User: The target is an SSI family serine proteinase inhibitor from Allokutzneria, possibly just one domain of it, and the starting design is a 73-residue minibinder. How does the design sit on it?

Target: MLRNRLPGLVLTVGAVVFSLTPTPAVAETATGAPSVLALSVADEREGTPARRVTLTCDPTGGNHPFAGPACLQLAKVEGNFTRLNVGLDPHCTKEYAPRTVTAHGFWRGTRITHRATYANGCLAEARTDAVFRF

Starting design: QTMREQAMEFMREFMRDVPADQQRRVARQFERMIPMMMEVIREEMRQSDAPPPEVMRQDMEVMMAYIRRQAQQ

Co-folded model of the target and the binder:
Amino acid sequence: MLRNRLPGLVLTVGAVVFSLTPTPAVAETATGAPSVLALSVADEREGTPARRVTLTCDPTGGNHPFAGPACLQLAKVEGNFTRLNVGLDPHCTKEYAPRTVTAHGFWRGTRITHRATYANGCLAEARTDAVFRF
Amino acid sequence: QTMREQAMEFMREFMRDVPADQQRRVARQFERMIPMMMEVIREEMRQSDAPPPEVMRQDMEVMMAYIRRQAQQ
Repeated sequence: MLRNRLPGLVLTVGAVVFSLTPTPAVAETATGAPSVLALSVADEREGTPARRVTLTCDPTGGNHPFAGPACLQLAKVEGNFTRLNVGLDPHCTKEYAPRTVTAHGFWRGTRITHRATYANGCLAEARTDAVFRF
Repeated sequence: QTMREQAMEFMREFMRDVPADQQRRVARQFERMIPMMMEVIREEMRQSDAPPPEVMRQDMEVMMAYIRRQAQQ
């Protein structure tokens, strides 16, 4: 039914790469490497499923409720999740209600794998700002 | 069957509405995005409580929105 589209597309990529690999187009593609991140938040002692969103950046998108702020905050730390609000000392209770956050995917083409557990949700939100607020 | 087959089907449906003078650019965006999104989805399926079809549908919609924005220059 659509037999000419996939073979032509594949052959076009191969043949077109030889004839259409002009330096500007290839360089522009390399500088536009996608950012796509699957993020999750789990409240470990509540017995509820982890909450998850998919975030894109440059351009901002996905089903993250605060995608814009999240992308900006990640850009400030160049996608290094361990550097989010690292110098902050928030005033939170000492309640132990552990919250675990995870991220995996790609930041501007670089693979990301991140996991951190905070003693409670106040600490998690303070230390990760909008990135894991969902 | 597979997330790759679902991504290719979404690509075919999306391309149906793309003007002919933009199809090459949109195809390049799919080529870049599909392998990254498939890796993201694969890892989510290992870790997620969400039903697999809902996870895949949401991630496909995110990919399509990303590509649509890139094509609208």

Expert: All structures and binding changes here are computed predictions, with no lab measurement behind them. Binder helix 2 lays M33, M36, M37 and V40 over a hydrophobic patch formed by target P34, V36, A38 and F106, while its E39 makes a salt bridge with target R111. From helix 3, D59 hydrogen-bonds to target T54, V62 rests against target T54 and G62, and Y66 and R69 meet target P59.

User: What does R42Q do to the binder in the first round?

Expert: Predicted binding is about the same. Neither side chain at this helix 2 position holds a contact with the target, although the binder docks differently. The starting design remains the parent sequence.

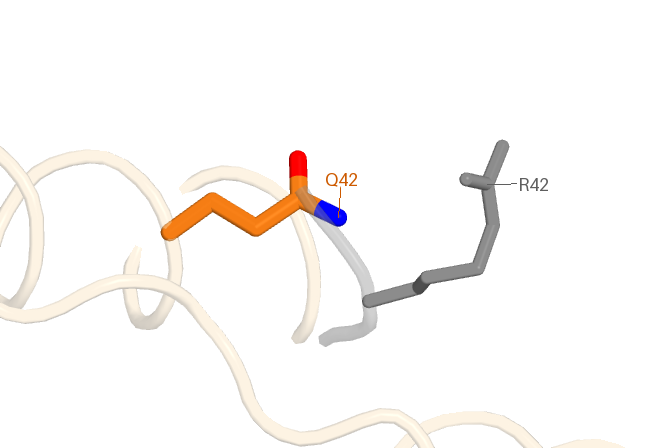
R42Q, with the old binder overlaid on the new pose and no target residue near enough to draw; close-ups show old side chains in gray, new ones in orange and target residues in blue. Each close-up shows one of several predicted models, with close polar atoms joined by dashes; only those that persist from model to model count as bonds in the text.

User: What about R32K+M36I+V62A?

Expert: That is a large predicted loss. In the parent sequence, R32 hydrogen-bonds to the backbone of target G32 and leans on target P34, M36 covers target P34 and F106, and V62 meets target T54 and G62. The variant cannot be placed reliably. Shorter side chains may leave gaps, but no single mutation can be blamed.

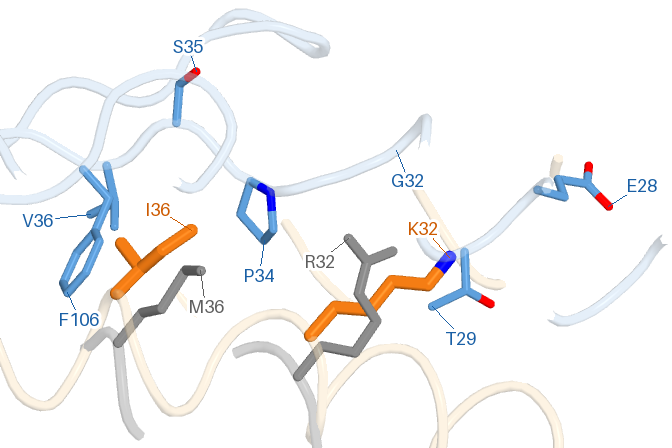
M36I and R32K, overlaid on the earlier pose near target G32, P34, V36 and F106.

User: And E31R, in helix 2?

Expert: It is predicted to be harmless. E31 has no regular partner, whereas the arginine reaches target V17 as the binder moves a little. That touch brings no computed benefit, and the mutation is not kept.

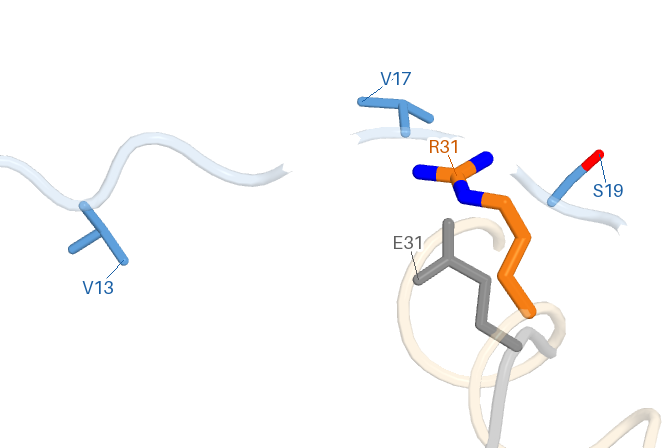
E31R with target V13, V17 and S19.

User: How does R32Y+Q47G+D59E fare?

Expert: The modelled interaction gets weaker. The mutations replace the arginine bonded to the backbone of target G32, a glutamine that grazes target T102 and H104, and the aspartate bonded to target T54. Glycine can also loosen a helix, but the variant's placement is too uncertain to reveal a cause.

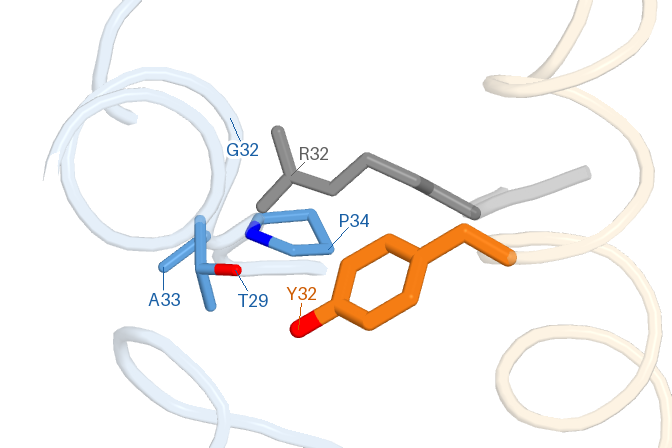
R32Y with target T29, G32, A33 and P34.

User: What happens with E39D?

Expert: It is computed to be unfavorable. Aspartate keeps the salt bridge to target R111 and the contact with target F106, but no longer lies against R111. The binder moves somewhat, bringing M36 onto target V36. Glutamate's extra methylene probably matters for reach and packing.

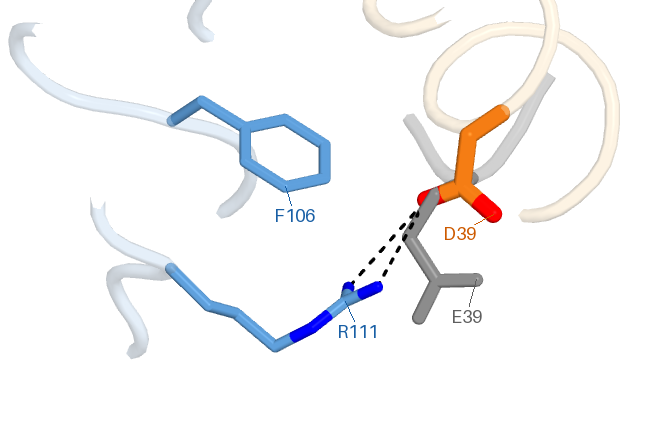
E39D with target F106 and R111.

User: And R69K, in helix 3?

Expert: Predicted binding hardly changes. Arginine rests on target P59 and hydrogen-bonds to the backbone of target T60, while lysine does neither. The binder adopts another pose, so this says little about lysine's fit in the original one.

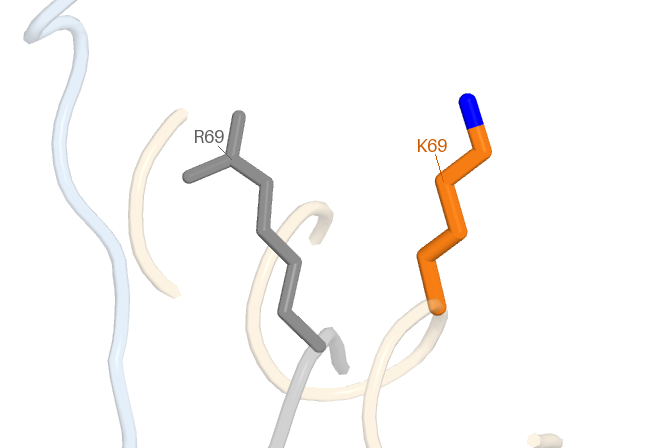
R69K, with the old binder overlaid on the new pose and no target residue near enough to draw.

User: What does Y66H do?

Expert: It is computed to be neutral. Tyrosine lies against target P34 and P59, and histidine finds no lasting partner. As the binder repositions, it loses its hydrogen bonds to target H104 and T54 but gains contacts with target D58, T56 and V36, which may compensate. The parent sequence is unchanged.

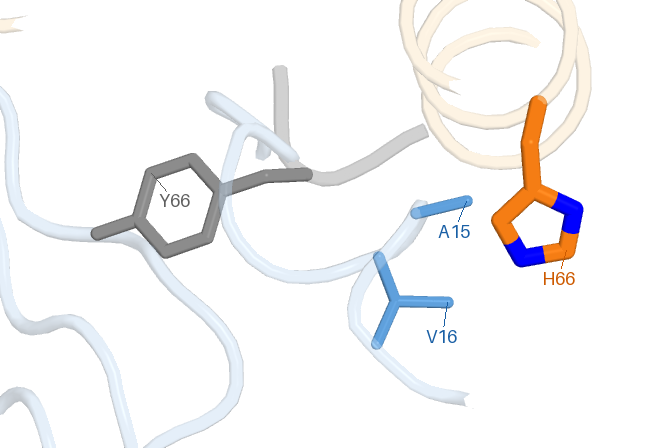
Y66H, with the old binder overlaid on the new pose, near target A15 and V16.

User: What about E43F+E44D+Y66I?

Expert: This variant is predicted to bind more weakly. F43 keeps the contact with target H104 and adds target A38, which the shortened D44 now only brushes. I66 keeps target P59 but trades target P34 for T56. In the adjusted pose, binder Q47 reaches target R52, while M37 leaves target V36 and V40 loses its hydrogen bond to target H104. Helix 2 may be less well seated, though the mutations' effects cannot be separated.

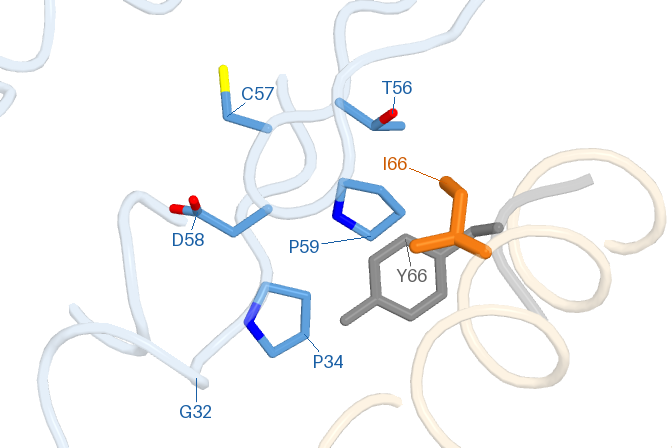
Y66I with target P34, T56, D58 and P59.

User: And M11V+R12L+R69G?

Expert: The modelled interaction stays about level. Positions 11 and 12, in helix 1, are out of contact before and after. Glycine gives up R69's hold on target P59 and T60, and the binder again docks another way. The set is not kept.

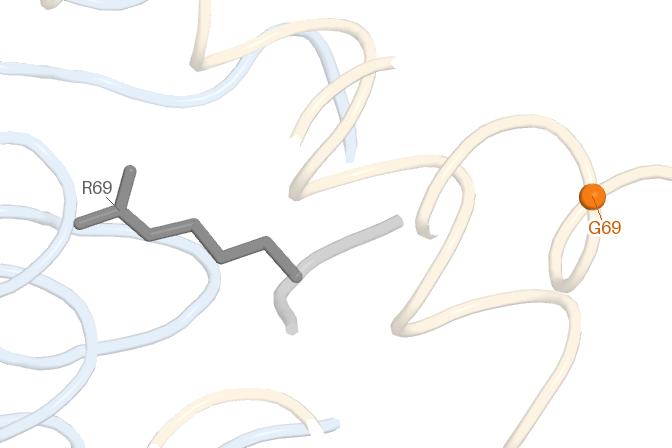
R69G, with the old binder overlaid on the new pose and no target residue near enough to draw.

User: What does R4E do in helix 1?

Expert: It is a predicted gain, and joins the parent sequence. Neither residue engages the target, although a hydrogen bond appears between binder Q58 and target N63. The charge reversal could act indirectly, since acidic residues suit a helix's N-terminal end, but the contacts at this position offer no explanation.

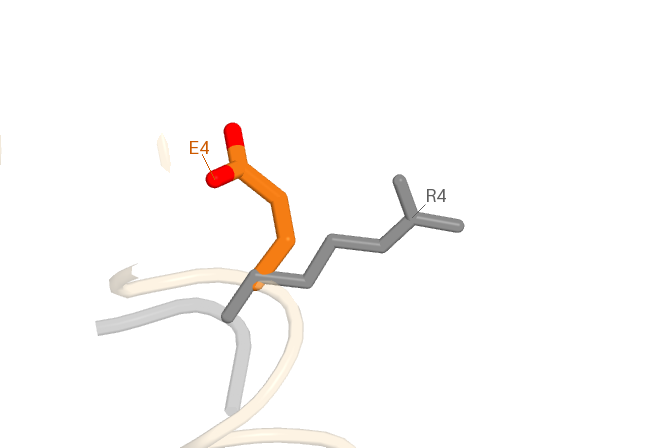
R4E, with no target residue near enough to draw.

User: How does V62I fare on that parent sequence?

Expert: It is predicted to bind more tightly, and is carried forward. Isoleucine keeps valine's contacts with target T54 and G62 and extends to target N63. Binder M63 also meets target V36, while Y66 loses a hydrogen bond to the backbone of target D58. The extra carbon plausibly fills space beside the small target glycine.

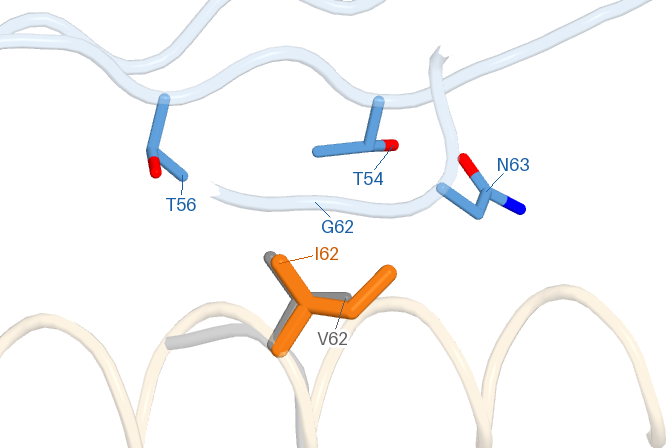
V62I with target T54, T56, G62 and N63.

User: What about D49Y+D59P+R69A?

Expert: The modelled interaction gets much weaker. Three hydrogen bonds vanish: loop residue D49's backbone-mediated bond with target R52, D59's with target T54 and R69's with target T60. None of the replacements holds a contact, and the binder sits differently. Proline may distort helix 3, but its share is unknown.

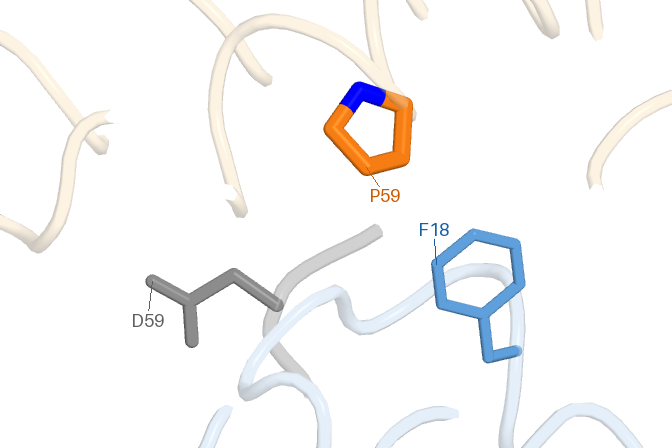
D59P, with the old binder overlaid on the new pose, near target F18.

User: And E43Q, in helix 2?

Expert: It is predicted to be very harmful. Glutamine still touches target H104, as glutamate does, yet the binding arrangement changes. The negative charge may help orient the helix near target H104 and R111, though the contacts alone don't show this.

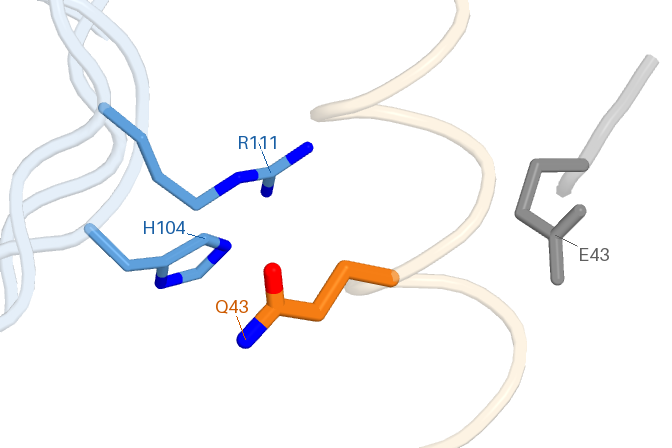
E43Q, with the old binder overlaid on the new pose, near target H104 and R111.

User: What does D59T do?

Expert: It gives a large predicted loss. Threonine only skims target T54, and the hydrogen bond is gone. Binder M36 leaves target P34, V40 moves from target F106 to V36, and Y66 loses a bond to the backbone of target S35, although Q47 gains one to target R52. Threonine's hydroxyl may sit too near the helix to reach T54.

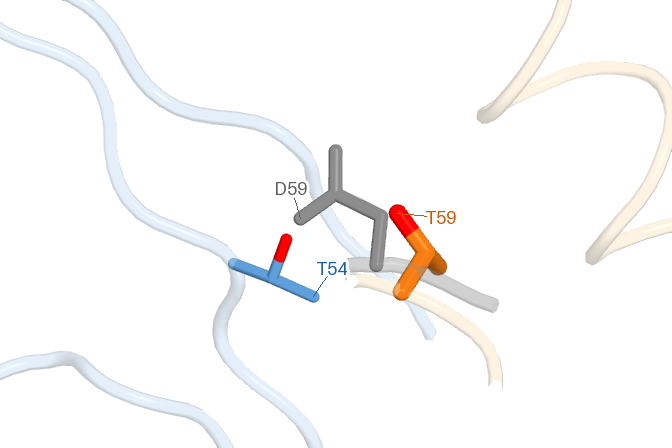
D59T with target T54.

User: How about Q29M+D59H+Q70A?

Expert: This variant is predicted to bind far more tightly, and becomes the parent sequence. H59 both hydrogen-bonds to target T54 and lies against it. A70 settles on target P59, where glutamine made only glancing contacts, and position 29 stays marginal, brushing target T31 instead of G32. Binder R32, M33 and M36 gain contacts with target P34, V36 and G109, respectively, while V40, I62 and M63 lose those with target F106, N63 and V36. Closer seating of helix 3 could explain the result, but the credit belongs to the set.

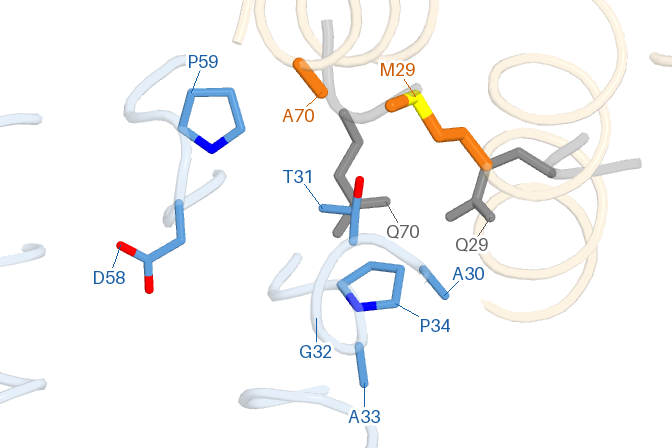
Q70A and Q29M with target T31, G32, P34, D58 and P59.

User: What happens with R69F?

Expert: It is computed to be strongly unfavorable. Phenylalanine still touches target P59 but cannot hydrogen-bond to the backbone of target T60. Binder M33 and M36 also lose target P34 and G109. Since the lysine and glycine variants lose that bond at no predicted cost in other poses, the trouble may be specific to a bulky ring or to this arrangement.

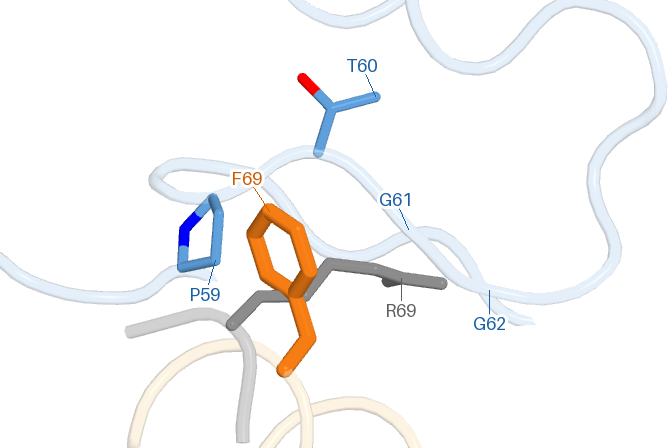
R69F with target P59, T60, G61 and G62.

User: And T2S+R28E+E31Q?

Expert: Predicted binding weakens. None of these positions, one near the N-terminus and two in helix 2, grips the target before or after. Binder R32 slips off target P34, while Q47 gains a backbone hydrogen bond with target R52. The contacts leave the cause unclear.

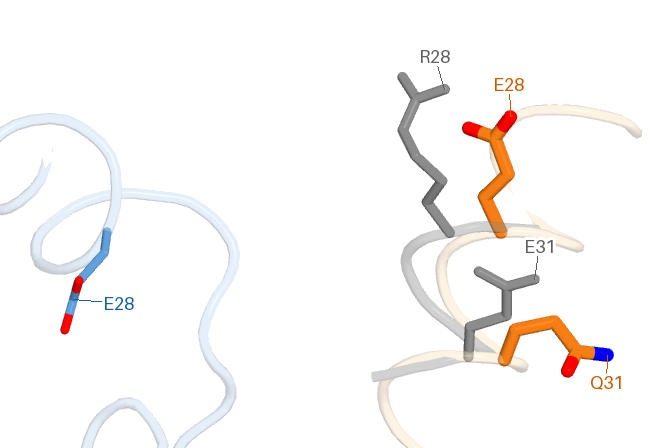
R28E and E31Q near target E28.

User: What does R32M do?

Expert: It is predicted to be harmless, but is not kept. Methionine preserves arginine's contacts with target A33 and P34 without its hydrogen bond to the backbone of target T31. That suggests a long aliphatic chain matters more here than charge.

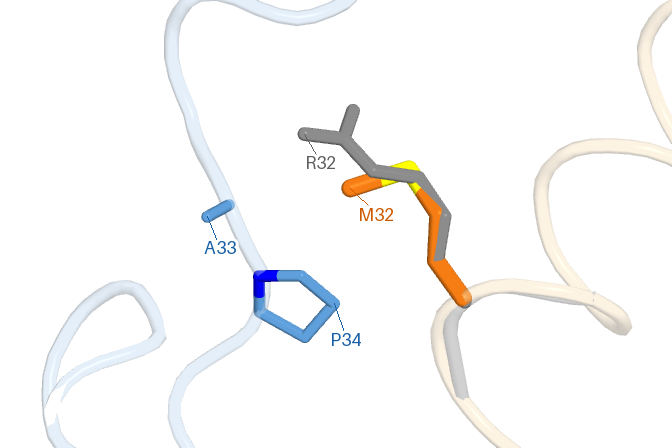
R32M, with the old binder overlaid on the new pose, near target A33 and P34.

User: Which design is best overall?

Expert: The one carrying R4E+Q29M+D59H+V62I+Q70A. It is predicted to bind far more tightly than the start, with a confidently modelled interface.

Final design: QTMEEQAMEFMREFMRDVPADQQRRVARMFERMIPMMMEVIREEMRQSDAPPPEVMRQHMEIMMAYIRRAAQQ

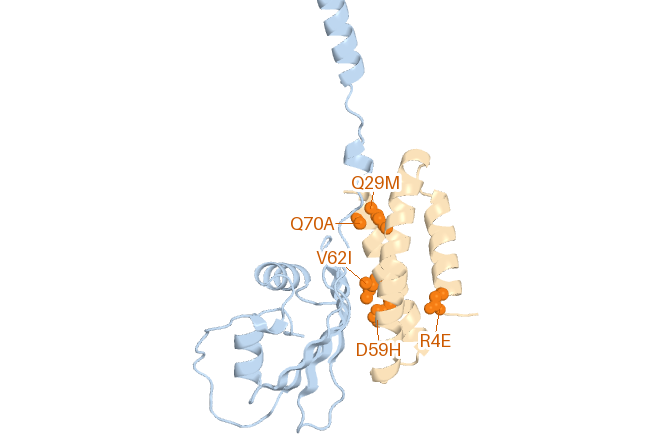
The final complex, with the target pale blue, the binder pale orange and side chains that differ from the start as orange spheres.

User: So what does this target want from a binder?

Expert: The predictions favor a hydrophobic face on helix 2, with M33, M36, M37 and V40 covering target P34, V36 and F106, and a long side chain at 32, either arginine or methionine. Glutamates line its edge: E39 pairs with target R111, E43 meets target H104, and E44 bonds to both target H104 and R52. Binder Q47 also reaches target R52.

On helix 3, they favor a side chain at 59 that can hydrogen-bond to target T54, and isoleucine over valine at 62. Binder Y66, R69 and A70 gather around target P59, although 66 and 69 tolerate some changes when the binder repositions. H59 and A70 are supported only together with M29, and E4 is favored without any direct contact.

The predictions argue against shortening E39, neutralizing E43, or placing threonine at 59 or phenylalanine at 69. Every variant that changes three contacting positions at once, other than Q29M+D59H+Q70A, where two of the original contacts are only glancing, is also predicted to bind more weakly.